The target is the HicA protein from Sphingobacteriaceae: MSLPLTNHTLEKLEQLLLAIGFKVRYEKGNFKTGSCLLEHNKIVVVNKFSNLEGKIAALITLIKQTNPDENLLDEKQRQFFHSLQQTELF

The starting antibody Fv, with heavy (HC) and light (LC) chains each numbered sequentially, is: VH: QVQLQQSGPRLVRPSQTLSLTCAISGDSLSKPYIIGSWIRQSPSRGLEWLGRTFPPFSELNDYAVSVKSRITVNPDTSRNQFTLQLNSVTPEDTALYYCARKLLPTYPDDEEIEYWGQGTLVTVSS VL: QSALTQPASVSGSPGQSITISCTGTSSDIGGYDDVSWYQQHPDKAPKVLLYEVSKRPSGVSSRFSGSKSGNTASLTISGLQAEDQADYHCSSFASNNPFVFGGGTKLTVL

All structures and binding effects here are computed predictions, not experimental measurements.

What happens with HC Arg52Phe and Phe57Leu, given that the arginine binds target Glu27 and the Lys28 backbone, and the phenylalanine rests against target Cys36, Leu37, Leu38, Ile43 and Val45? The predicted effect is strongly negative. The antibody cannot be placed reliably, plausibly because the salt bridge to target Glu27 is gone.

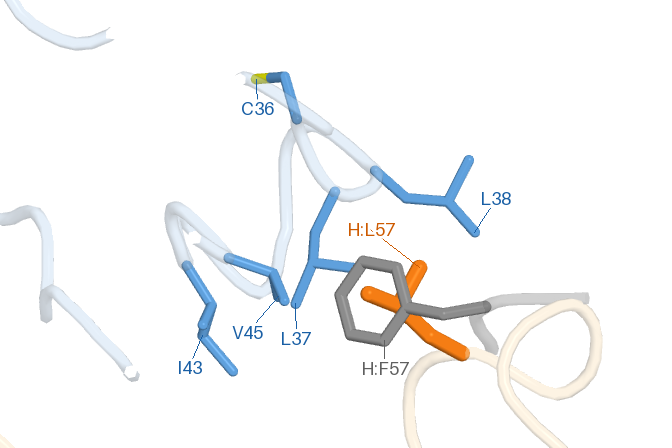
HC Phe57Leu is shown with the old side chain gray, the new one orange, and target Cys36, Leu37, Leu38, Ile43 and Val45 blue. Only one of the repeated predictions is pictured each time, with dashes for its possible hydrogen bonds; the description keeps to bonds found in a majority of the models.

What if HC Arg52Ser comes with HC Leu60Val, which shortens a side chain lying against target Phe31 and Val45? This design is expected to be a much weaker binder than the start. No dependable binding mode emerges; losing the arginine is again a likely cause, though the smaller valine may contribute.

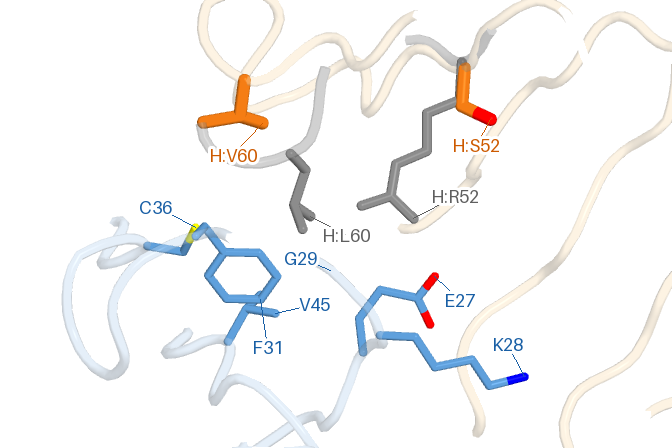
HC Leu60Val and Arg52Ser are overlaid on the earlier pose near target Glu27, Lys28, Phe31 and Val45.

How do HC Pro32Gly and Leu104Phe fare, where proline touches target Ile43 and leucine lies along target Arg25 and Glu27? The predicted effect is positive, making this the best design so far. Phenylalanine keeps leucine's contacts, including a backbone hydrogen bond to target Arg25, while glycine only grazes the target. Broader packing or a more flexible loop could explain the gain.

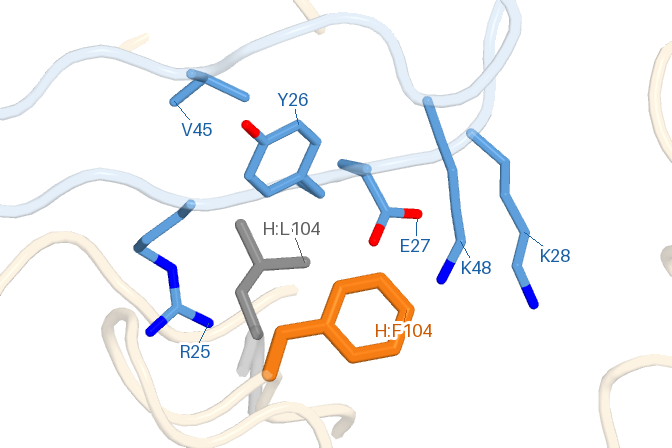
HC Leu104Phe appears beside target Arg25 and Glu27.

What follows from HC Gly32Trp, beside target Arg25 and Ile43, plus LC Phe93Gln, replacing a ring that covers target Lys28, Gly29 and Phe49? By the model, binding is far less likely. Without a reliable structure, crowding by tryptophan and lost aromatic packing are only possibilities.

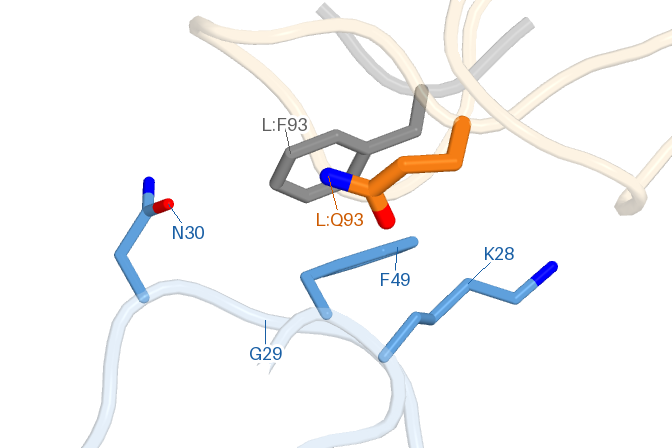
LC Phe93Gln is shown with target Lys28, Gly29 and Phe49.

HC Tyr33 touches target Arg25, HC Phe54 has no steady partner, and HC Tyr107 meets target Glu14, Gln15 and the Val24 backbone. What do HC Tyr33Phe, Phe54Arg and Tyr107Leu do? A weaker binder is expected. HC Phe33 moves to target Lys23, and the leucine loses contact. HC Arg54 pairs with target Glu27 while HC Arg52 loses that bridge, suggesting that the two arginines compete.

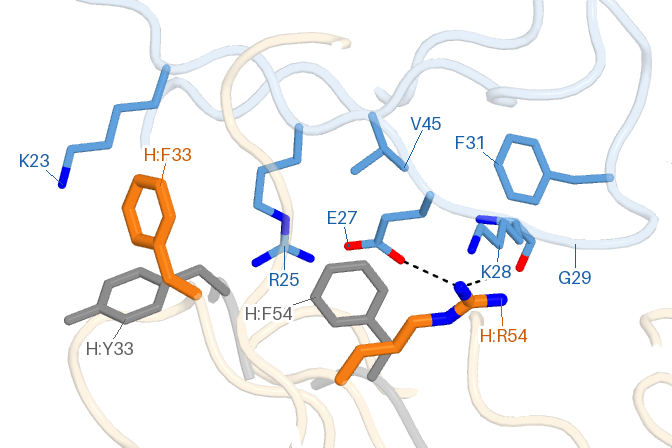
HC Phe54Arg and Tyr33Phe appear with target Lys23, Arg25, Glu27 and Lys28.

What about HC Thr106Glu, HC Tyr107His and LC Tyr32Val, at positions touching target Lys23, the Glu14 region and Phe49, respectively? The predicted effect is strongly negative. Glutamate pairs with target Arg25 and histidine bonds to target Glu14, but valine loses target Phe49, and HC Phe104 loses its backbone bond. The new polar contacts apparently cannot repay these losses.

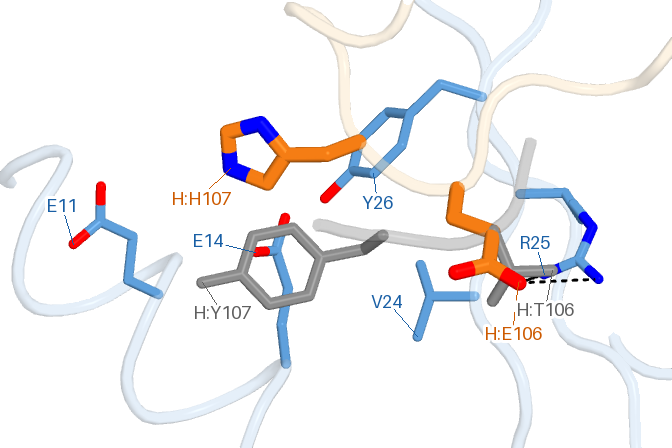
HC Tyr107His and Thr106Glu appear near target Glu14 and Arg25, with the old binder overlaid on the new pose.

How does the design respond to HC Tyr33Asp and Tyr107Thr, which remove rings from target Arg25 and from target Glu14 and Gln15? Predicted binding is about unchanged, and neither mutation is kept. Aspartate forms a salt bridge with target Arg25, threonine only brushes target Tyr26, and HC Pro105 and Pro108 settle against that ring. Gains and losses seem to cancel.

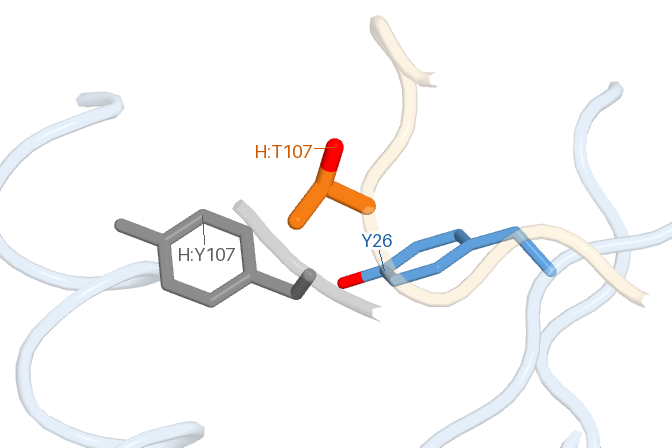
HC Tyr107Thr appears near target Tyr26, with the old binder overlaid on the new pose.

What comes of HC Pro56Tyr, against target Leu38, together with HC Phe104Met, against target Arg25 and Glu27? This is expected to be a stronger binder and becomes the best design so far. Both positions keep those partners, and methionine also reaches target Val45. Its flexible chain may fit this partly nonpolar surface better, though the tyrosine could share the credit.

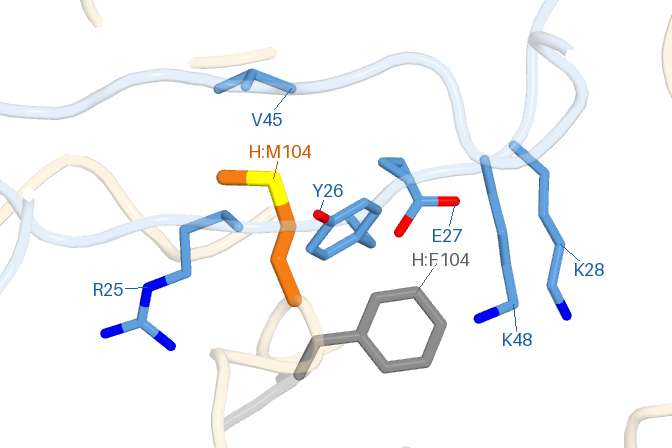
HC Phe104Met is shown with target Arg25, Glu27 and Val45.

HC Phe57 now covers target Ser35, Cys36, Ile43 and Val45, while LC Asp34 pairs with target Lys28 and touches target Phe49. What do HC Phe57Val and LC Asp34Ile bring? The model makes binding less likely. Valine contacts target Leu37 instead, and isoleucine preserves packing but cannot form the salt bridge. Leaving the lysine's charge less compensated is a plausible cost.

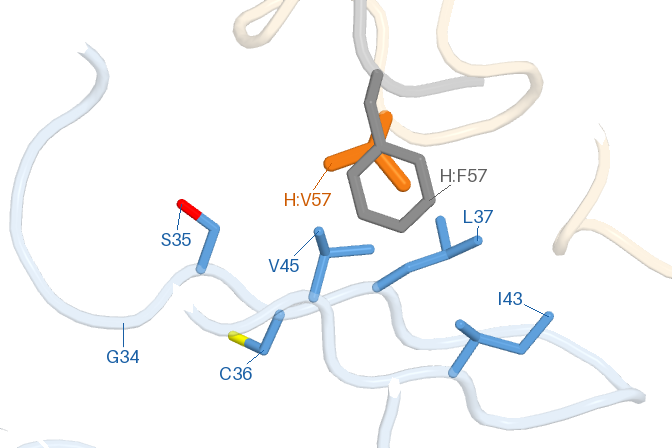
HC Phe57Val appears among target Cys36, Leu37, Ile43 and Val45.

What is the effect of HC Met104Asp, against target Arg25, Glu27 and Val45, with LC Pro98Asp, at a position grazing target Asn30? The predicted effect is negative. LC Asp98 finds no partner, HC Asp104 sits near target Glu27, and HC Arg52 loses its salt bridge. Repulsion between the neighboring carboxylates probably disturbs the site.

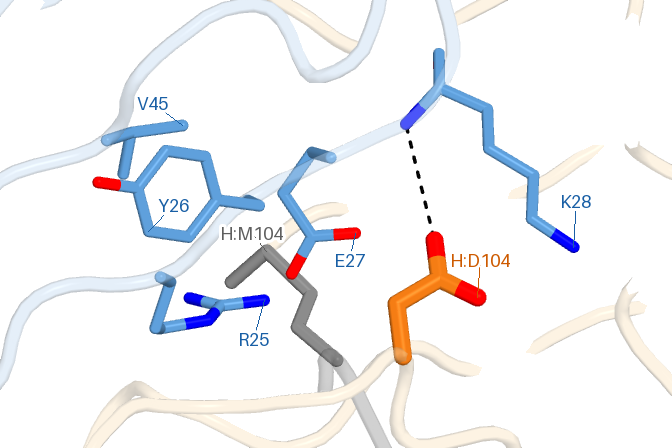
HC Met104Asp is drawn beside target Arg25, Glu27 and Val45.

HC Gly32 skims target Leu38 and Ile43, HC Tyr107 engages target Glu11, Glu14, Gln15 and Val24, and LC Phe93 covers target Lys28, Gly29 and Phe49. How do HC Gly32Asp, HC Tyr107Ser and LC Phe93Arg fare? The design is expected to bind more weakly. The antibody shifts, and aspartate gains bonds to target Lys23 and Asn41. However, serine loses the target helix and arginine retains only target Phe49, which may outweigh that gain.

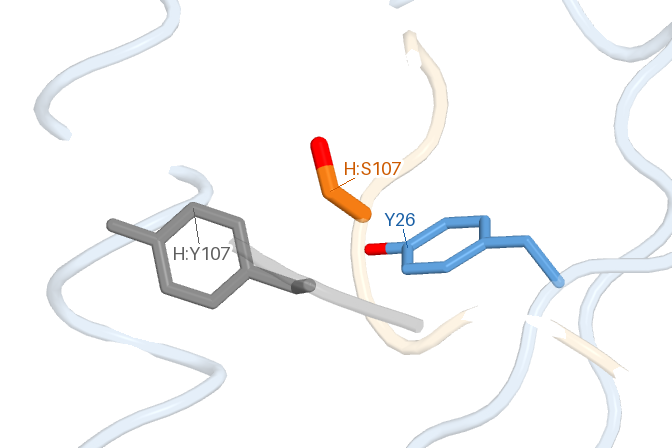
HC Tyr107Ser appears near target Tyr26, with the old binder overlaid on the new pose.

What if HC Tyr107Ser and LC Phe93Arg replace those same rings while HC Gly32 stays? By the model, this is far less likely to bind than the best design so far. Serine hardly reaches target Tyr26. Arginine hydrogen-bonds to target Gly29 and Asn30 but gives up the packing against target Lys28, whose charge it may suit poorly. Comparison with the previous design suggests that HC Asp32 softens the damage.

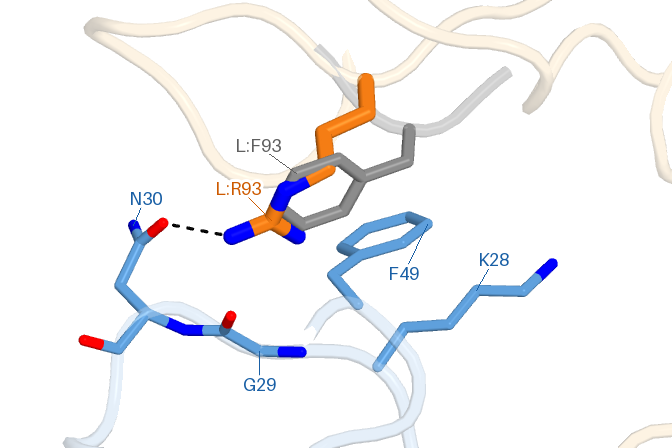
LC Phe93Arg is shown with target Lys28, Gly29, Asn30 and Phe49.

How about HC Ile35Leu, against target Glu27, with LC Phe93Trp, over target Lys28, Gly29 and Phe49? The predicted effect is neutral, and neither is kept. Both preserve their contacts, and tryptophan adds target Asn30, so similar chemistry appears sufficient here.

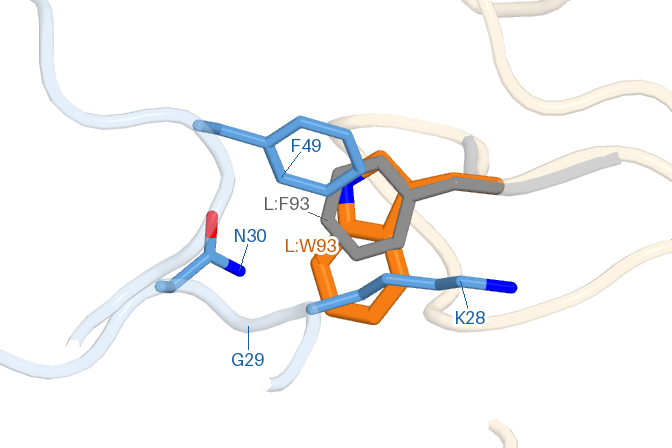
LC Phe93Trp appears beside target Lys28, Gly29, Asn30 and Phe49.

What do HC Met104Leu and Tyr107Thr do, where methionine reaches target Val45 and tyrosine lies along the target helix around Glu14? Expected binding stays about level, so the best design so far stands. Leucine holds target Arg25 and Glu27 but not Val45, and threonine grazes target Tyr26. The helix contacts seem dispensable.

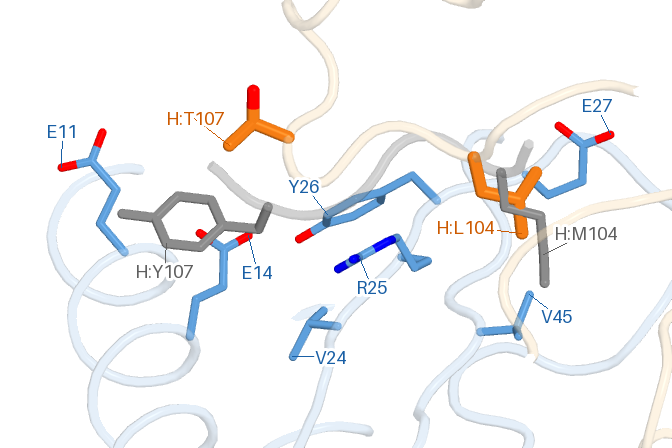
HC Met104Leu and Tyr107Thr are shown with target Glu14, Arg25, Tyr26, Glu27 and Val45.

With HC Tyr56 and Met104 present, how do HC Tyr33Asp and Tyr107Thr fare in replacing the rings against target Arg25 and that helix? The model finds binding about equally likely, and the pair is not kept. Aspartate again bridges to target Arg25 and HC Pro108 meets target Tyr26, perhaps offsetting lost hydrogen bonds.

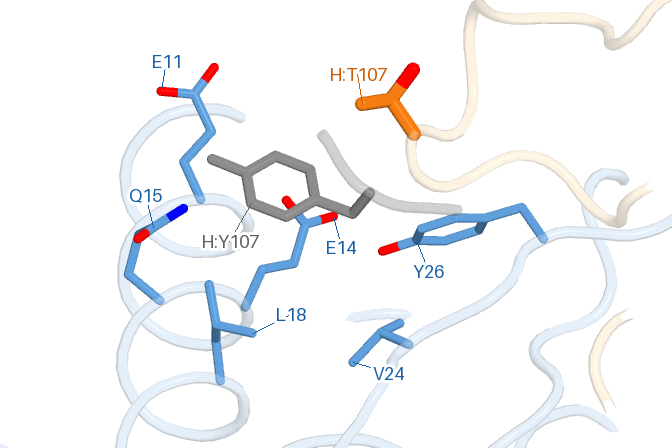
HC Tyr107Thr is drawn with target Glu11, Glu14, Gln15, Val24 and Tyr26.

HC Gly36 has no steady target contact, HC Pro105 shares a backbone hydrogen bond with target Tyr26, and HC Tyr107 lies against the helix. What results from HC Gly36Ala, Pro105Ser and Tyr107Thr? The predicted effect is positive, and all three are carried forward. Serine keeps the backbone bond, threonine makes little contact, HC Pro108 rests on target Tyr26 and Lys55, and the HC Asp110 backbone bonds to target Lys48. Serine may let the loop reseat, or alanine may steady the domain, but neither is tested alone.

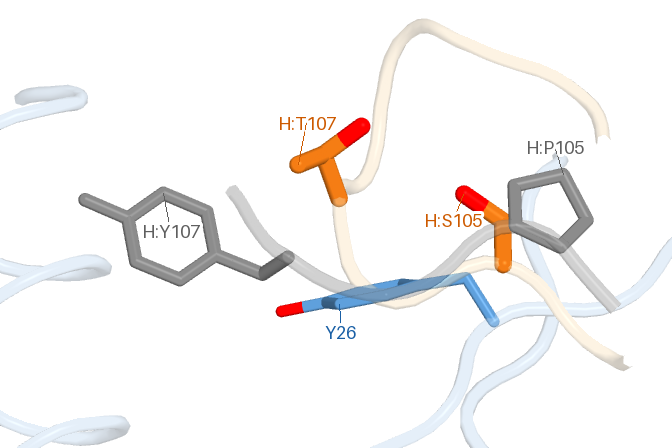
HC Tyr107Thr and Pro105Ser appear near target Tyr26, with the old binder overlaid on the new pose.

What about HC Tyr56Pro, HC Pro108Leu and LC Phe99Tyr, at positions that respectively graze target Cys36, cover target Tyr26 and Lys55, and touch target Lys28? A weaker binder is expected. HC Pro56 meets target Leu38, but the leucine and new tyrosine make only glancing contacts, and HC Glu111 loses its bridge to target Lys28. Looser packing at these two sites may be responsible.

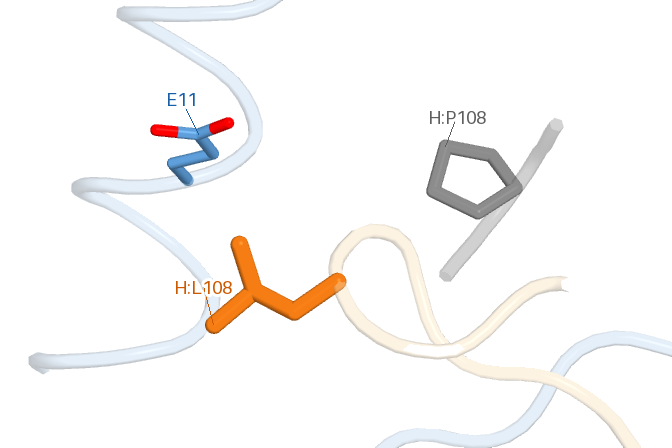
HC Pro108Leu appears near target Glu11, with the old binder overlaid on the new pose.

What happens when HC Phe57Gly removes the ring against target Ser35, Cys36, Ile43 and Val45, and LC Glu52Arg reverses a charge paired with target Lys48? Predicted binding hardly changes, and neither is kept. Glycine skims target Leu38, arginine has no steady partner, and HC Tyr33 picks up target Ile43. The contacts do not readily explain this tolerance.

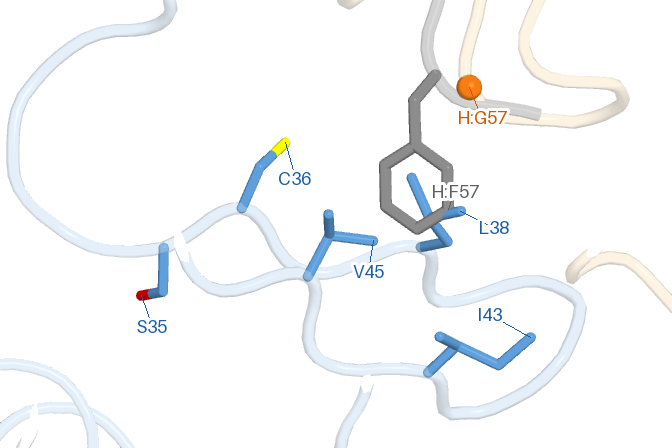
HC Phe57Gly is shown with target Ser35, Cys36, Leu38, Ile43 and Val45.

The best design overall carries HC Pro32Gly, Gly36Ala, Pro56Tyr, Leu104Met, Pro105Ser and Tyr107Thr. It is expected to be a much stronger binder than the start, with a moderately confident interface. Its sequence is: VH: QVQLQQSGPRLVRPSQTLSLTCAISGDSLSKGYIIASWIRQSPSRGLEWLGRTFPYFSELNDYAVSVKSRITVNPDTSRNQFTLQLNSVTPEDTALYYCARKLMSTTPDDEEIEYWGQGTLVTVSS VL: QSALTQPASVSGSPGQSITISCTGTSSDIGGYDDVSWYQQHPDKAPKVLLYEVSKRPSGVSSRFSGSKSGNTASLTISGLQAEDQADYHCSSFASNNPFVFGGGTKLTVL

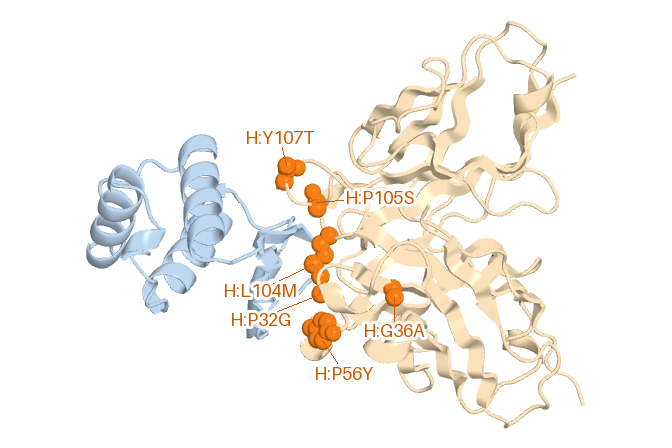
The whole final complex shows the target in pale blue, the binder in pale orange, and side chains differing from the start as orange spheres.

The predictions favor complementary charges around target Glu27 and Lys28: HC Arg52 and Lys102 for the glutamate, and LC Asp34 and HC Glu111 for the lysine. They also favor aromatic rings at LC 32, 93 and 99 over target Phe49 and Lys28, and a nonpolar side chain such as methionine at HC 104, between target Arg25 and Val45. The preferred loop meets target Tyr26 through the HC Ser105 backbone and the HC Pro108 ring. Large rings at HC 57 and 107, and the salt bridge from LC Glu52, appear negotiable.

Since the mutations come in groups, individual blame is uncertain, but the predictions argue against replacing HC Arg52, adding a rival arginine at HC 54, placing an acid beside target Glu27, or stripping the LC rings from target Phe49.